Substitutions in a minibinder directed against Edaphobacter paludis lysozyme

The target was lysozyme from Edaphobacter paludis, possibly a single domain of it. The site was a largely helical surface where Leu, Ala and Met side chains lay among Glu and Gln residues. All structures, and every verdict on whether binding rose, fell or held, came from computation rather than measurement.

Target sequence: MQQQSELEPTTHPPSGEAPASAFSYSDKGLALTKRFEGLRLAAYQDQSGIWTIGYGHTGPDVHQGLTITIAQADALLRSDTTRAAACVHRAVTTDIRQCHFDALVDFVFNLGCSRLIDSTLLRHVNAGEFELAAQQFLLWDHAGAAVVPGLLVRRQAEMAIFLSA

Starting binder sequence: MSVNLRALVERDEGPEFLVILLLFVFERGYVFSEVDIGKEGDRWYIEAAGERIELSPSNFPPRRREAFRRLLRYVDAYLRR

Computed backbone of the complex, before any changes:
């Protein structure tokens, strides 16, 4: 059907497998990210002293005393996850499903694009080895040398979304 | 005799059908790295949070039962080495 574009902004979502460029972060994916980022409407400093607001949003726009609405937090999250989605669009070279895309976007949002690019996780995805890729999420539970239990819970949830097709 | 699920996930050529057990423990709220799988005689179990839970094909939907049997054969071979 579609032959001239890898992106299809159509009236229906892709069904089954398609290039990563055919997908946008779904409401199910956003719910996953919201679950683990939590919502703060007043700016706060994280453990590293970085000003943070909304669903984990950081940047020069966040300063002491800033407050936002729920609608503003949602808009920031959509913008921030669009950046993560762009990483997944560039990195994935095989056909995937929406559930694969959503899990990978949350992974990139939480851990960064470079960690996906250099990962065994991505290698398995690009080889079409999805059950092996799913298991790789579970190995990303460290901050430096230390296991972080909260990261593991998130990795398990990403694995479950990834396998939900 | 038993083995921790993290050891199975970390294998260089871990079996793709391991995912059915990983989902099983996730759905029950367990952290996979704190779960062991083992056998006593002909009975299979997982051990998590100080509890032992017997495993059988009936714990899984019909479509996953062959994968479960493959998993058990894989773990059995692992434990015998």
């Amino acid at each position: 059907m579609q032959q001239q574009s890898e992106l299809e902004p159509t009236t229906h979502p892709p069904s089954g497998e398609a290039p990563a460029s055919a997908f946008s972060y779904s409401d199910k994916g956003l719910a996953l990210t919201k679950r683990f980022e939590g919502l703060r409407l007043a700016a706060y400093q994280d453990q590293s002293g970085i000003w943070t607001i909304g669903y984990g949003h950081t940047g020069p726009d966040v300063h002491q005393g800033l407050t936002i609405t729920i609608a503003q937090a949602d808009a920031l999250l959509r913008s921030d996850t669009t950046r993560a989605a762009a990483c997944v669009h560039r990195a994935v070279t095989t056909d995937i499903r929406q559930c694969h895309f959503d899990a990978l976007v949350d992974f990139v949002f939480n851990l960064g694009c470079s960690r996906l690019i250099d990962s065994t996780l991505l290698r398995h995805v690009n080889a079409g080895e999805f059950e092996l890729a799913a298991q790789q999420f579970l190995l990303w539970d460290h901050a430096g040398a230390a296991v972080v239990p909260g990261l593991l819970v998130r990795r398990q949830a990403e694995m479950a979304i990834f396998l939900s097709a | 005799m038993s083995v921790n699920l993290r050891a199975l996930v970390e294998r260089d050529e871990g079996p793709e059908f391991l995912v059915i057990l990983l989902l099983f423990v996730f759905e029950r709220g367990y952290v996979f790295s704190e779960v062991d799988i083992g056998k006593e005689g002909d009975r299979w179990y997982i051990e998590a949070a100080g509890e032992r839970i017997e495993l059988s094909p009936s714990n899984f939907p019909p479509r996953r039962r062959e994968a479960f049997r493959r998993l058990l054969r894989y773990v059995d071979a692992y434990l015998r080495r």

The 81-residue binder approached through its first two helices and their adjoining loops, and served as the initial lead. Residues numbered up to 81 below belong to the binder, and all higher numbers to the target.

Mutant 1. Phe32Trp enlarged a loop residue that lay against Leu138, Leu152 and Gln156 and hydrogen-bonded to Gln156 through its backbone. Compared with the current lead, its predicted binding was far worse. No reliable bound arrangement emerged. The larger indole ring may have been hard to accommodate in this particular sequence.

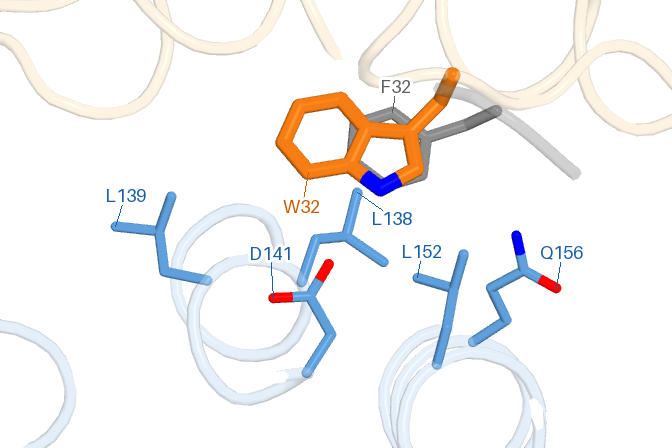
Phe32Trp is shown near Leu138, Leu152 and Gln156, with the old side chain gray, the new one orange and target residues blue. Here and below, any dashes link polar atoms that lie close in one sampled model; a bond that most other predictions lack is treated as absent in the text.

Mutant 2. Val9Thr and Val31Lys put polar side chains where Val9, in helix 1, had met Gln135 and Leu139, and Val31, in a loop, had met Leu152. Under these substitutions, the modelled interface became much weaker. The binder could not be placed with confidence. A hydroxyl or a charge beside a target leucine was plausibly costly, though neither was tested alone.

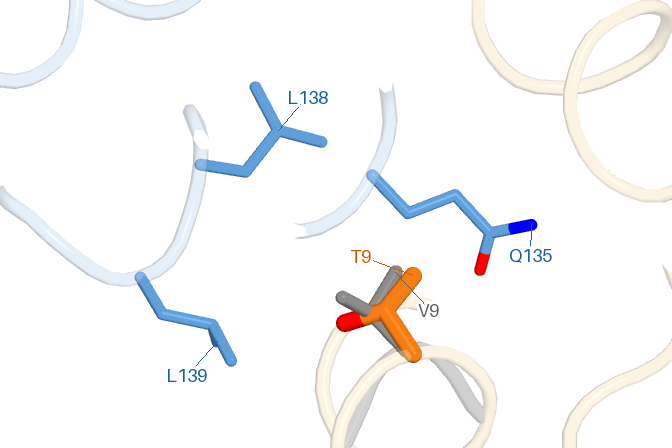
Val9Thr, overlaid on the earlier design's pose, is shown with Gln135, Leu138 and Leu139.

Mutant 3. Gly14Met altered a loop residue that grazed Leu132, while Val19Ala shortened a helix 2 residue resting on Glu131, Gln135 and Leu163. The computed effect on binding was strongly detrimental. Met14 only brushed Leu132 and Gln135, and Ala19 retained just Leu163. Lost packing at position 19 was a likely cause, although replacing a flexible glycine could also have strained the loop.

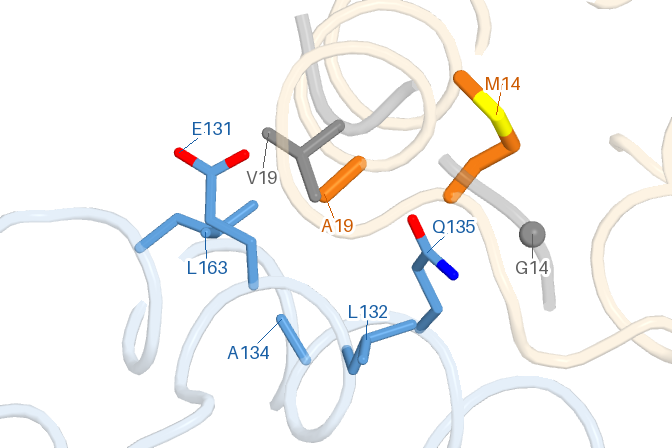
Val19Ala and Gly14Met are shown with Glu131, Leu132, Gln135 and Leu163.

Mutant 4. Arg6His replaced the helix 1 residue that formed a salt bridge with Asp141, and Phe26Leu replaced the helix 2 ring covering Gln156, Ala157 and Ala160. This mutant was dropped, as it was expected to bind far less well. Its position on the target was uncertain. Histidine, shorter and mostly uncharged, probably could not sustain the salt bridge, but Leu26 may have contributed.

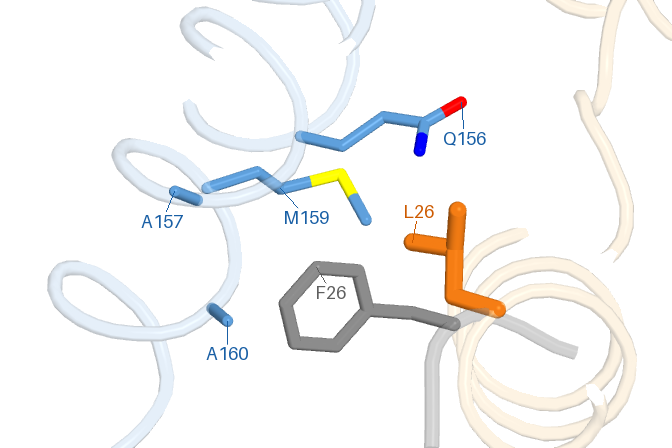
Phe26Leu is shown with Gln156, Ala157, Met159 and Ala160.

Mutant 5. Tyr30Phe and Phe32Met changed the loop residues whose backbones bonded to Gln156, with Phe32 also contacting Leu138 and Leu152. Set against the current lead, predicted binding was much poorer, and no dependable complex was obtained. Both backbones could in principle still bond, so losing the tyrosine hydroxyl or the rigid ring at 32 may have unsettled the loop.

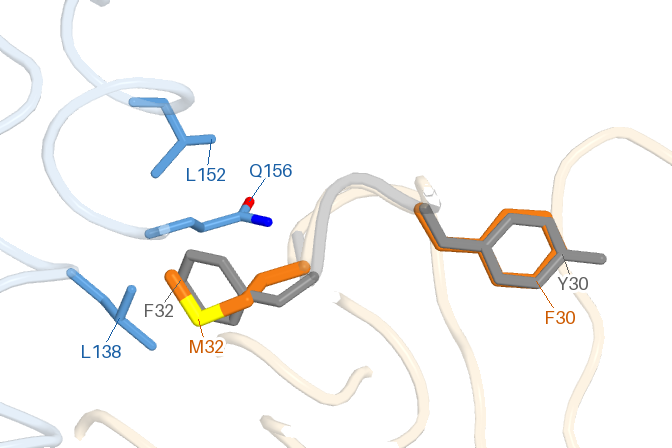
Phe32Met and Tyr30Phe, overlaid on the earlier design's pose, are shown with Leu138, Leu152 and Gln156.

Mutant 6. Glu10Asp, Val19Gln and Tyr30Phe were combined. Glu10, in helix 1, had skimmed Leu139, Val19 had lain against Glu131, Gln135 and Leu163, and the Tyr30 backbone had bonded to Gln156. With these substitutions, the computed interface weakened greatly and had no well-defined geometry. A long polar amide may have suited the Leu163 surface poorly, but the causes could not be separated.

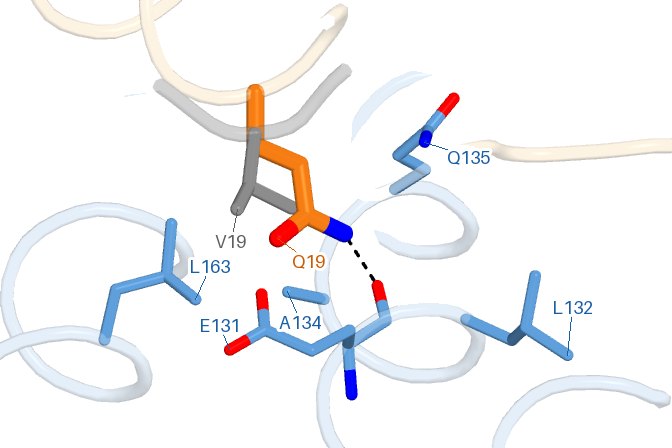
Val19Gln is shown with Glu131, Ala134, Gln135 and Leu163.

Mutant 7. Leu22Tyr enlarged a helix 2 residue seated among Gln135, Leu138 and Met159, and Phe32Leu removed the ring beside Leu138, Leu152 and Gln156. The predicted effect on binding was severely unfavorable. No convincing placement was found. Tyrosine may have crowded the central patch, or leucine may have underfilled the space next to it.

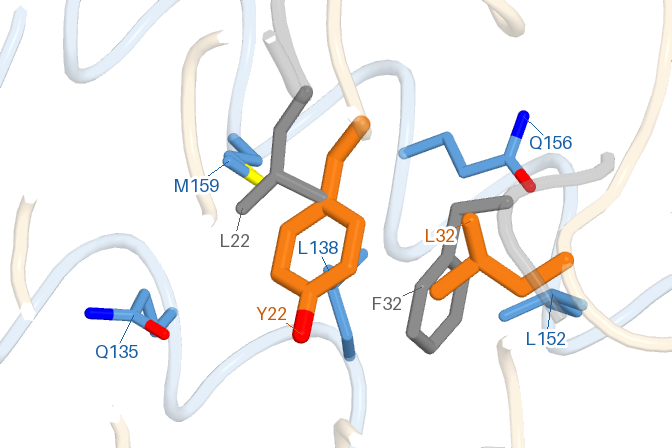
Leu22Tyr and Phe32Leu are shown with Gln135, Leu138, Leu152, Gln156 and Met159.

Mutant 8. Glu10Leu and Val31Leu placed leucines where the binder had lightly touched Leu139 and leaned on Leu152, respectively. The mutant was set aside, its modelled binding being far weaker. No trustworthy pose resulted. The earlier contacts offered little explanation, since both new side chains seemed chemically suited to their target neighbors.

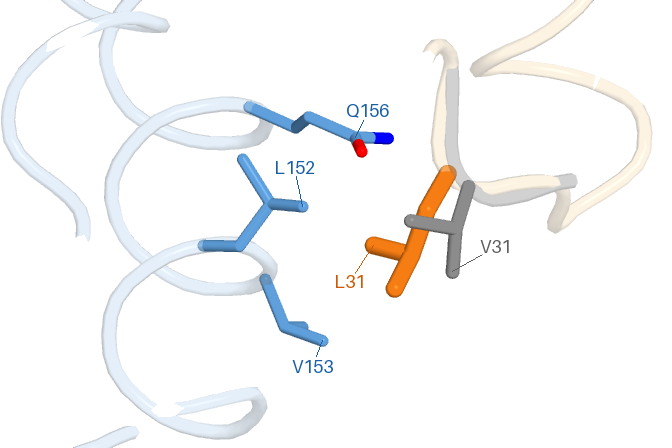
Val31Leu, overlaid on the earlier design's pose, is shown with Leu152, Val153 and Gln156.

Mutant 9. Glu16Ala trimmed a helix 2 residue that lay against Glu131 and Leu132, and Val31Ile extended the residue touching Leu152. Relative to the current lead, predicted binding was better, and both substitutions were carried forward. Ala16 made only glancing contact with Glu131, Leu132 and Gln135, while Ile31 stayed on Leu152. Removing a negative charge beside Glu131 may have relieved repulsion, and isoleucine added nonpolar surface while keeping valine's β-branch. Neither substitution could be credited alone.

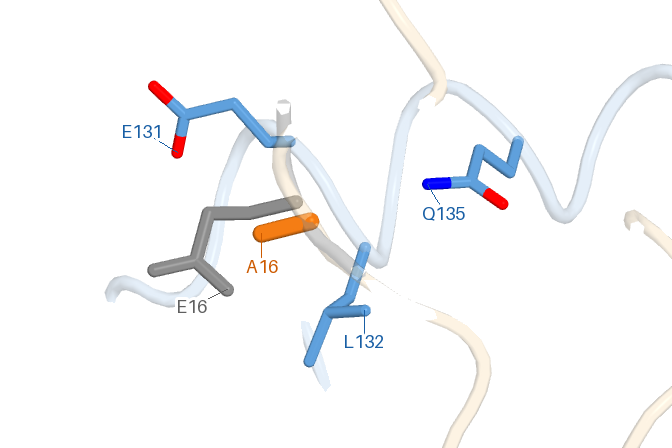
Glu16Ala is shown with Glu131, Leu132 and Gln135.

Mutant 10. Val19His, Ile31Ser and Phe32Asn introduced polar groups where the binder had covered Glu131, Gln135 and Leu163 (position 19), Leu152 (31), and Leu138, Leu152 and Gln156 (32). Under this combination, the modelled interface became far weaker, with no credible docking. Taken together, the substitutions probably removed too much hydrophobic cover from the target leucines.

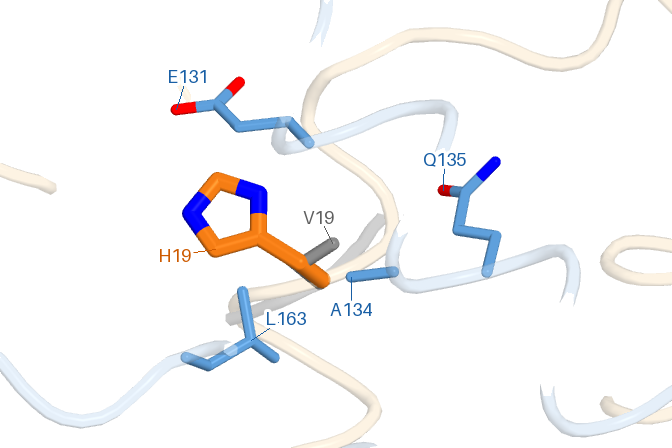
Val19His is shown with Glu131, Ala134, Gln135 and Leu163.

Mutant 11. Leu23Phe and Phe26Leu swapped side chains along helix 2, where Leu23 had met Ala160 and Leu163, and Phe26 had met Gln156, Ala157 and Ala160. The effect on computed binding was highly detrimental. Phe23 kept the same partners, Leu26 contacted Gln156 and Met159, and the Ala16 backbone gained a hydrogen bond to Gln135. However, Gln156 lost both its bond to the Tyr30 backbone and its packing with Phe32. The redistributed bulk may have tilted the binder and loosened that loop.

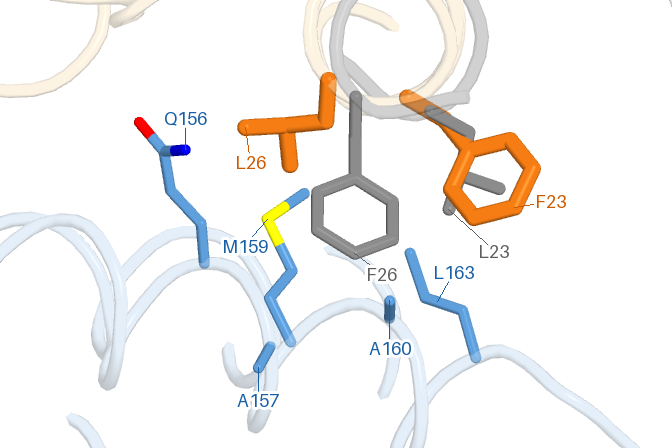
Phe26Leu and Leu23Phe are shown with Gln156, Met159, Ala160 and Leu163.

Mutant 12. Leu23Arg placed a charge on the residue that had rested on Ala160 and Leu163. It was not retained, being predicted to bind worse. Arg23 still lay against Leu163 and hydrogen-bonded to its backbone, but no longer met Ala160. The new bond apparently did not repay the cost of putting a flexible, charged side chain on a nonpolar patch.

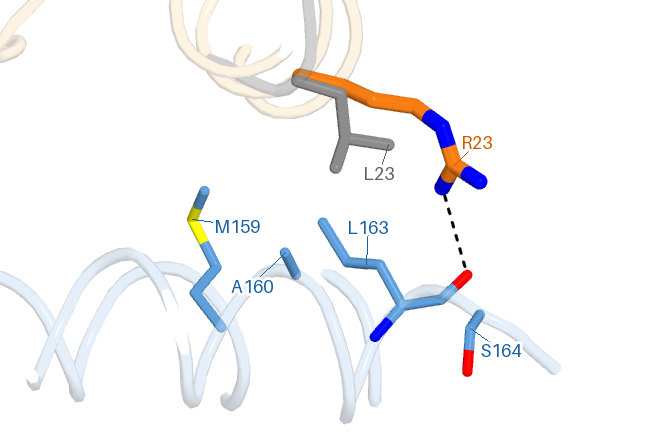
Leu23Arg is shown with Met159, Ala160, Leu163 and Ser164.

Mutant 13. Leu22Gln, Phe26Asn and Ile31Phe altered the contacts with Gln135, Leu138 and Met159 (position 22), Gln156, Ala157 and Ala160 (26), and Leu152 (31). Measured against the current lead only in computation, binding was far worse. The binding mode was left unresolved. An amide against Leu138 and Met159 was a plausible liability, though either other substitution could have mattered.

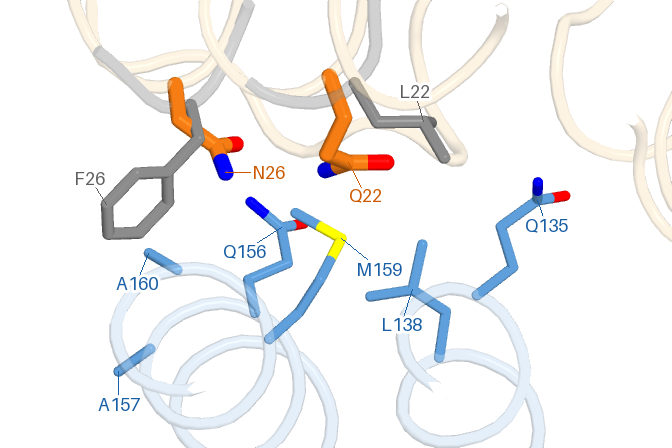
Leu22Gln and Phe26Asn, overlaid on the earlier design's pose, are shown with Gln135, Leu138, Gln156 and Met159.

Mutant 14. Phe26Thr replaced the ring over Gln156, Ala157 and Ala160 with a small hydroxyl-bearing side chain. Under this substitution, the predicted interface became stronger, and the mutant became the current lead. Thr26 gave up the alanine contacts but lay against Gln156 and hydrogen-bonded to it. A compact polar partner seemed to suit that glutamine better than an aromatic ring did. The earlier leucine and asparagine here had always accompanied other substitutions, leaving their own merits unknown.

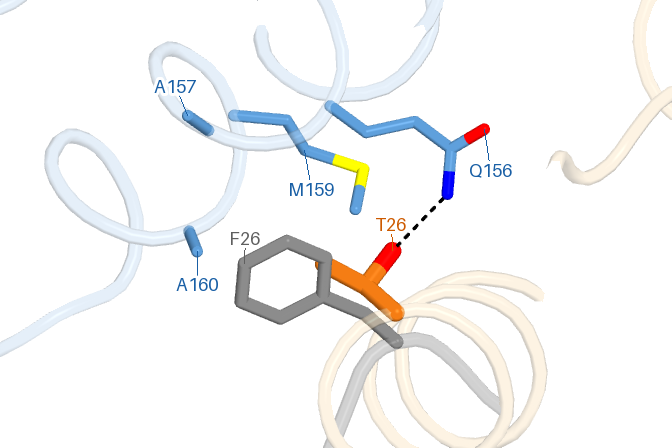
Phe26Thr is shown with Gln156, Ala157, Met159 and Ala160.

Mutant 15. Asp12Glu (loop) and Arg63Glu (helix 3) changed residues without steady target contacts, and Phe32Trp again enlarged the ring beside Leu138, Leu152 and Gln156. The computed effect on binding was favorable, and all three were kept. Neither glutamate engaged the target steadily. Trp32 held Leu138, Gln156 and the backbone hydrogen bond but left Leu152, while Leu23 lost Ala160 and Thr26 kept only its hydrogen bond. These contacts did not explain the gain. The contrast with mutant 1 suggested that tryptophan's fit depended on the surrounding sequence, perhaps on room freed by Thr26.

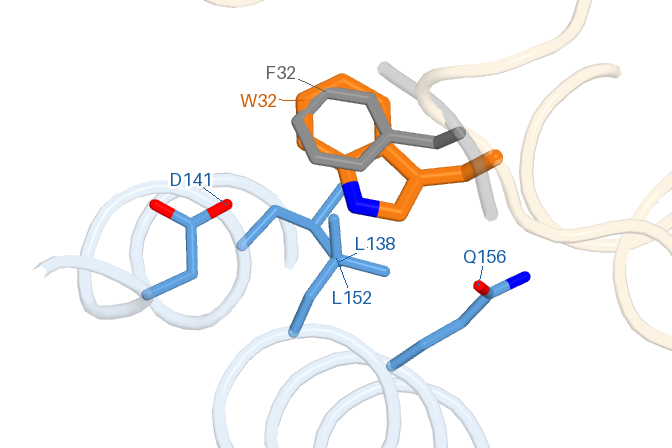
Phe32Trp is shown with Leu138, Asp141, Leu152 and Gln156.

The best design overall was mutant 15, carrying Asp12Glu, Glu16Ala, Phe26Thr, Val31Ile, Phe32Trp and Arg63Glu. It had a confidently modelled interface and far better predicted binding than the starting binder.

Final binder sequence: MSVNLRALVEREEGPAFLVILLLFVTERGYIWSEVDIGKEGDRWYIEAAGERIELSPSNFPPERREAFRRLLRYVDAYLRR

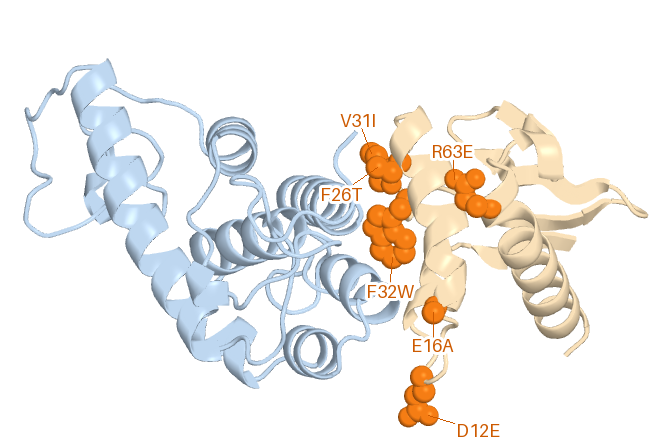
The final complex is shown with the target pale blue, the binder pale orange and side chains differing from the start as orange spheres.

The predictions favored an aliphatic binder face, with Val9 on Leu139, Leu18 on Gln135, Val19 and Leu23 on Leu163, Leu22 against Leu138 and Met159, and β-branched Ile31 on Leu152. Position 32 appeared to need an aromatic ring beside Leu138, with tryptophan accepted only in the later background. Polar anchors completed the interface: Arg6 paired with Asp141, the Pro15 backbone bonded to Gln135, and Gln156 was held by Thr26 and the backbones of Tyr30 and Trp32. A small, uncharged residue at 16 seemed preferable beside Glu131.

The predictions disfavored arginine at 23 and, less certainly because the substitutions came in groups, polar side chains at 9, 19, 22, 31 and 32, a smaller residue at 19, added bulk at 22 or 23, and replacement of Arg6 or Tyr30.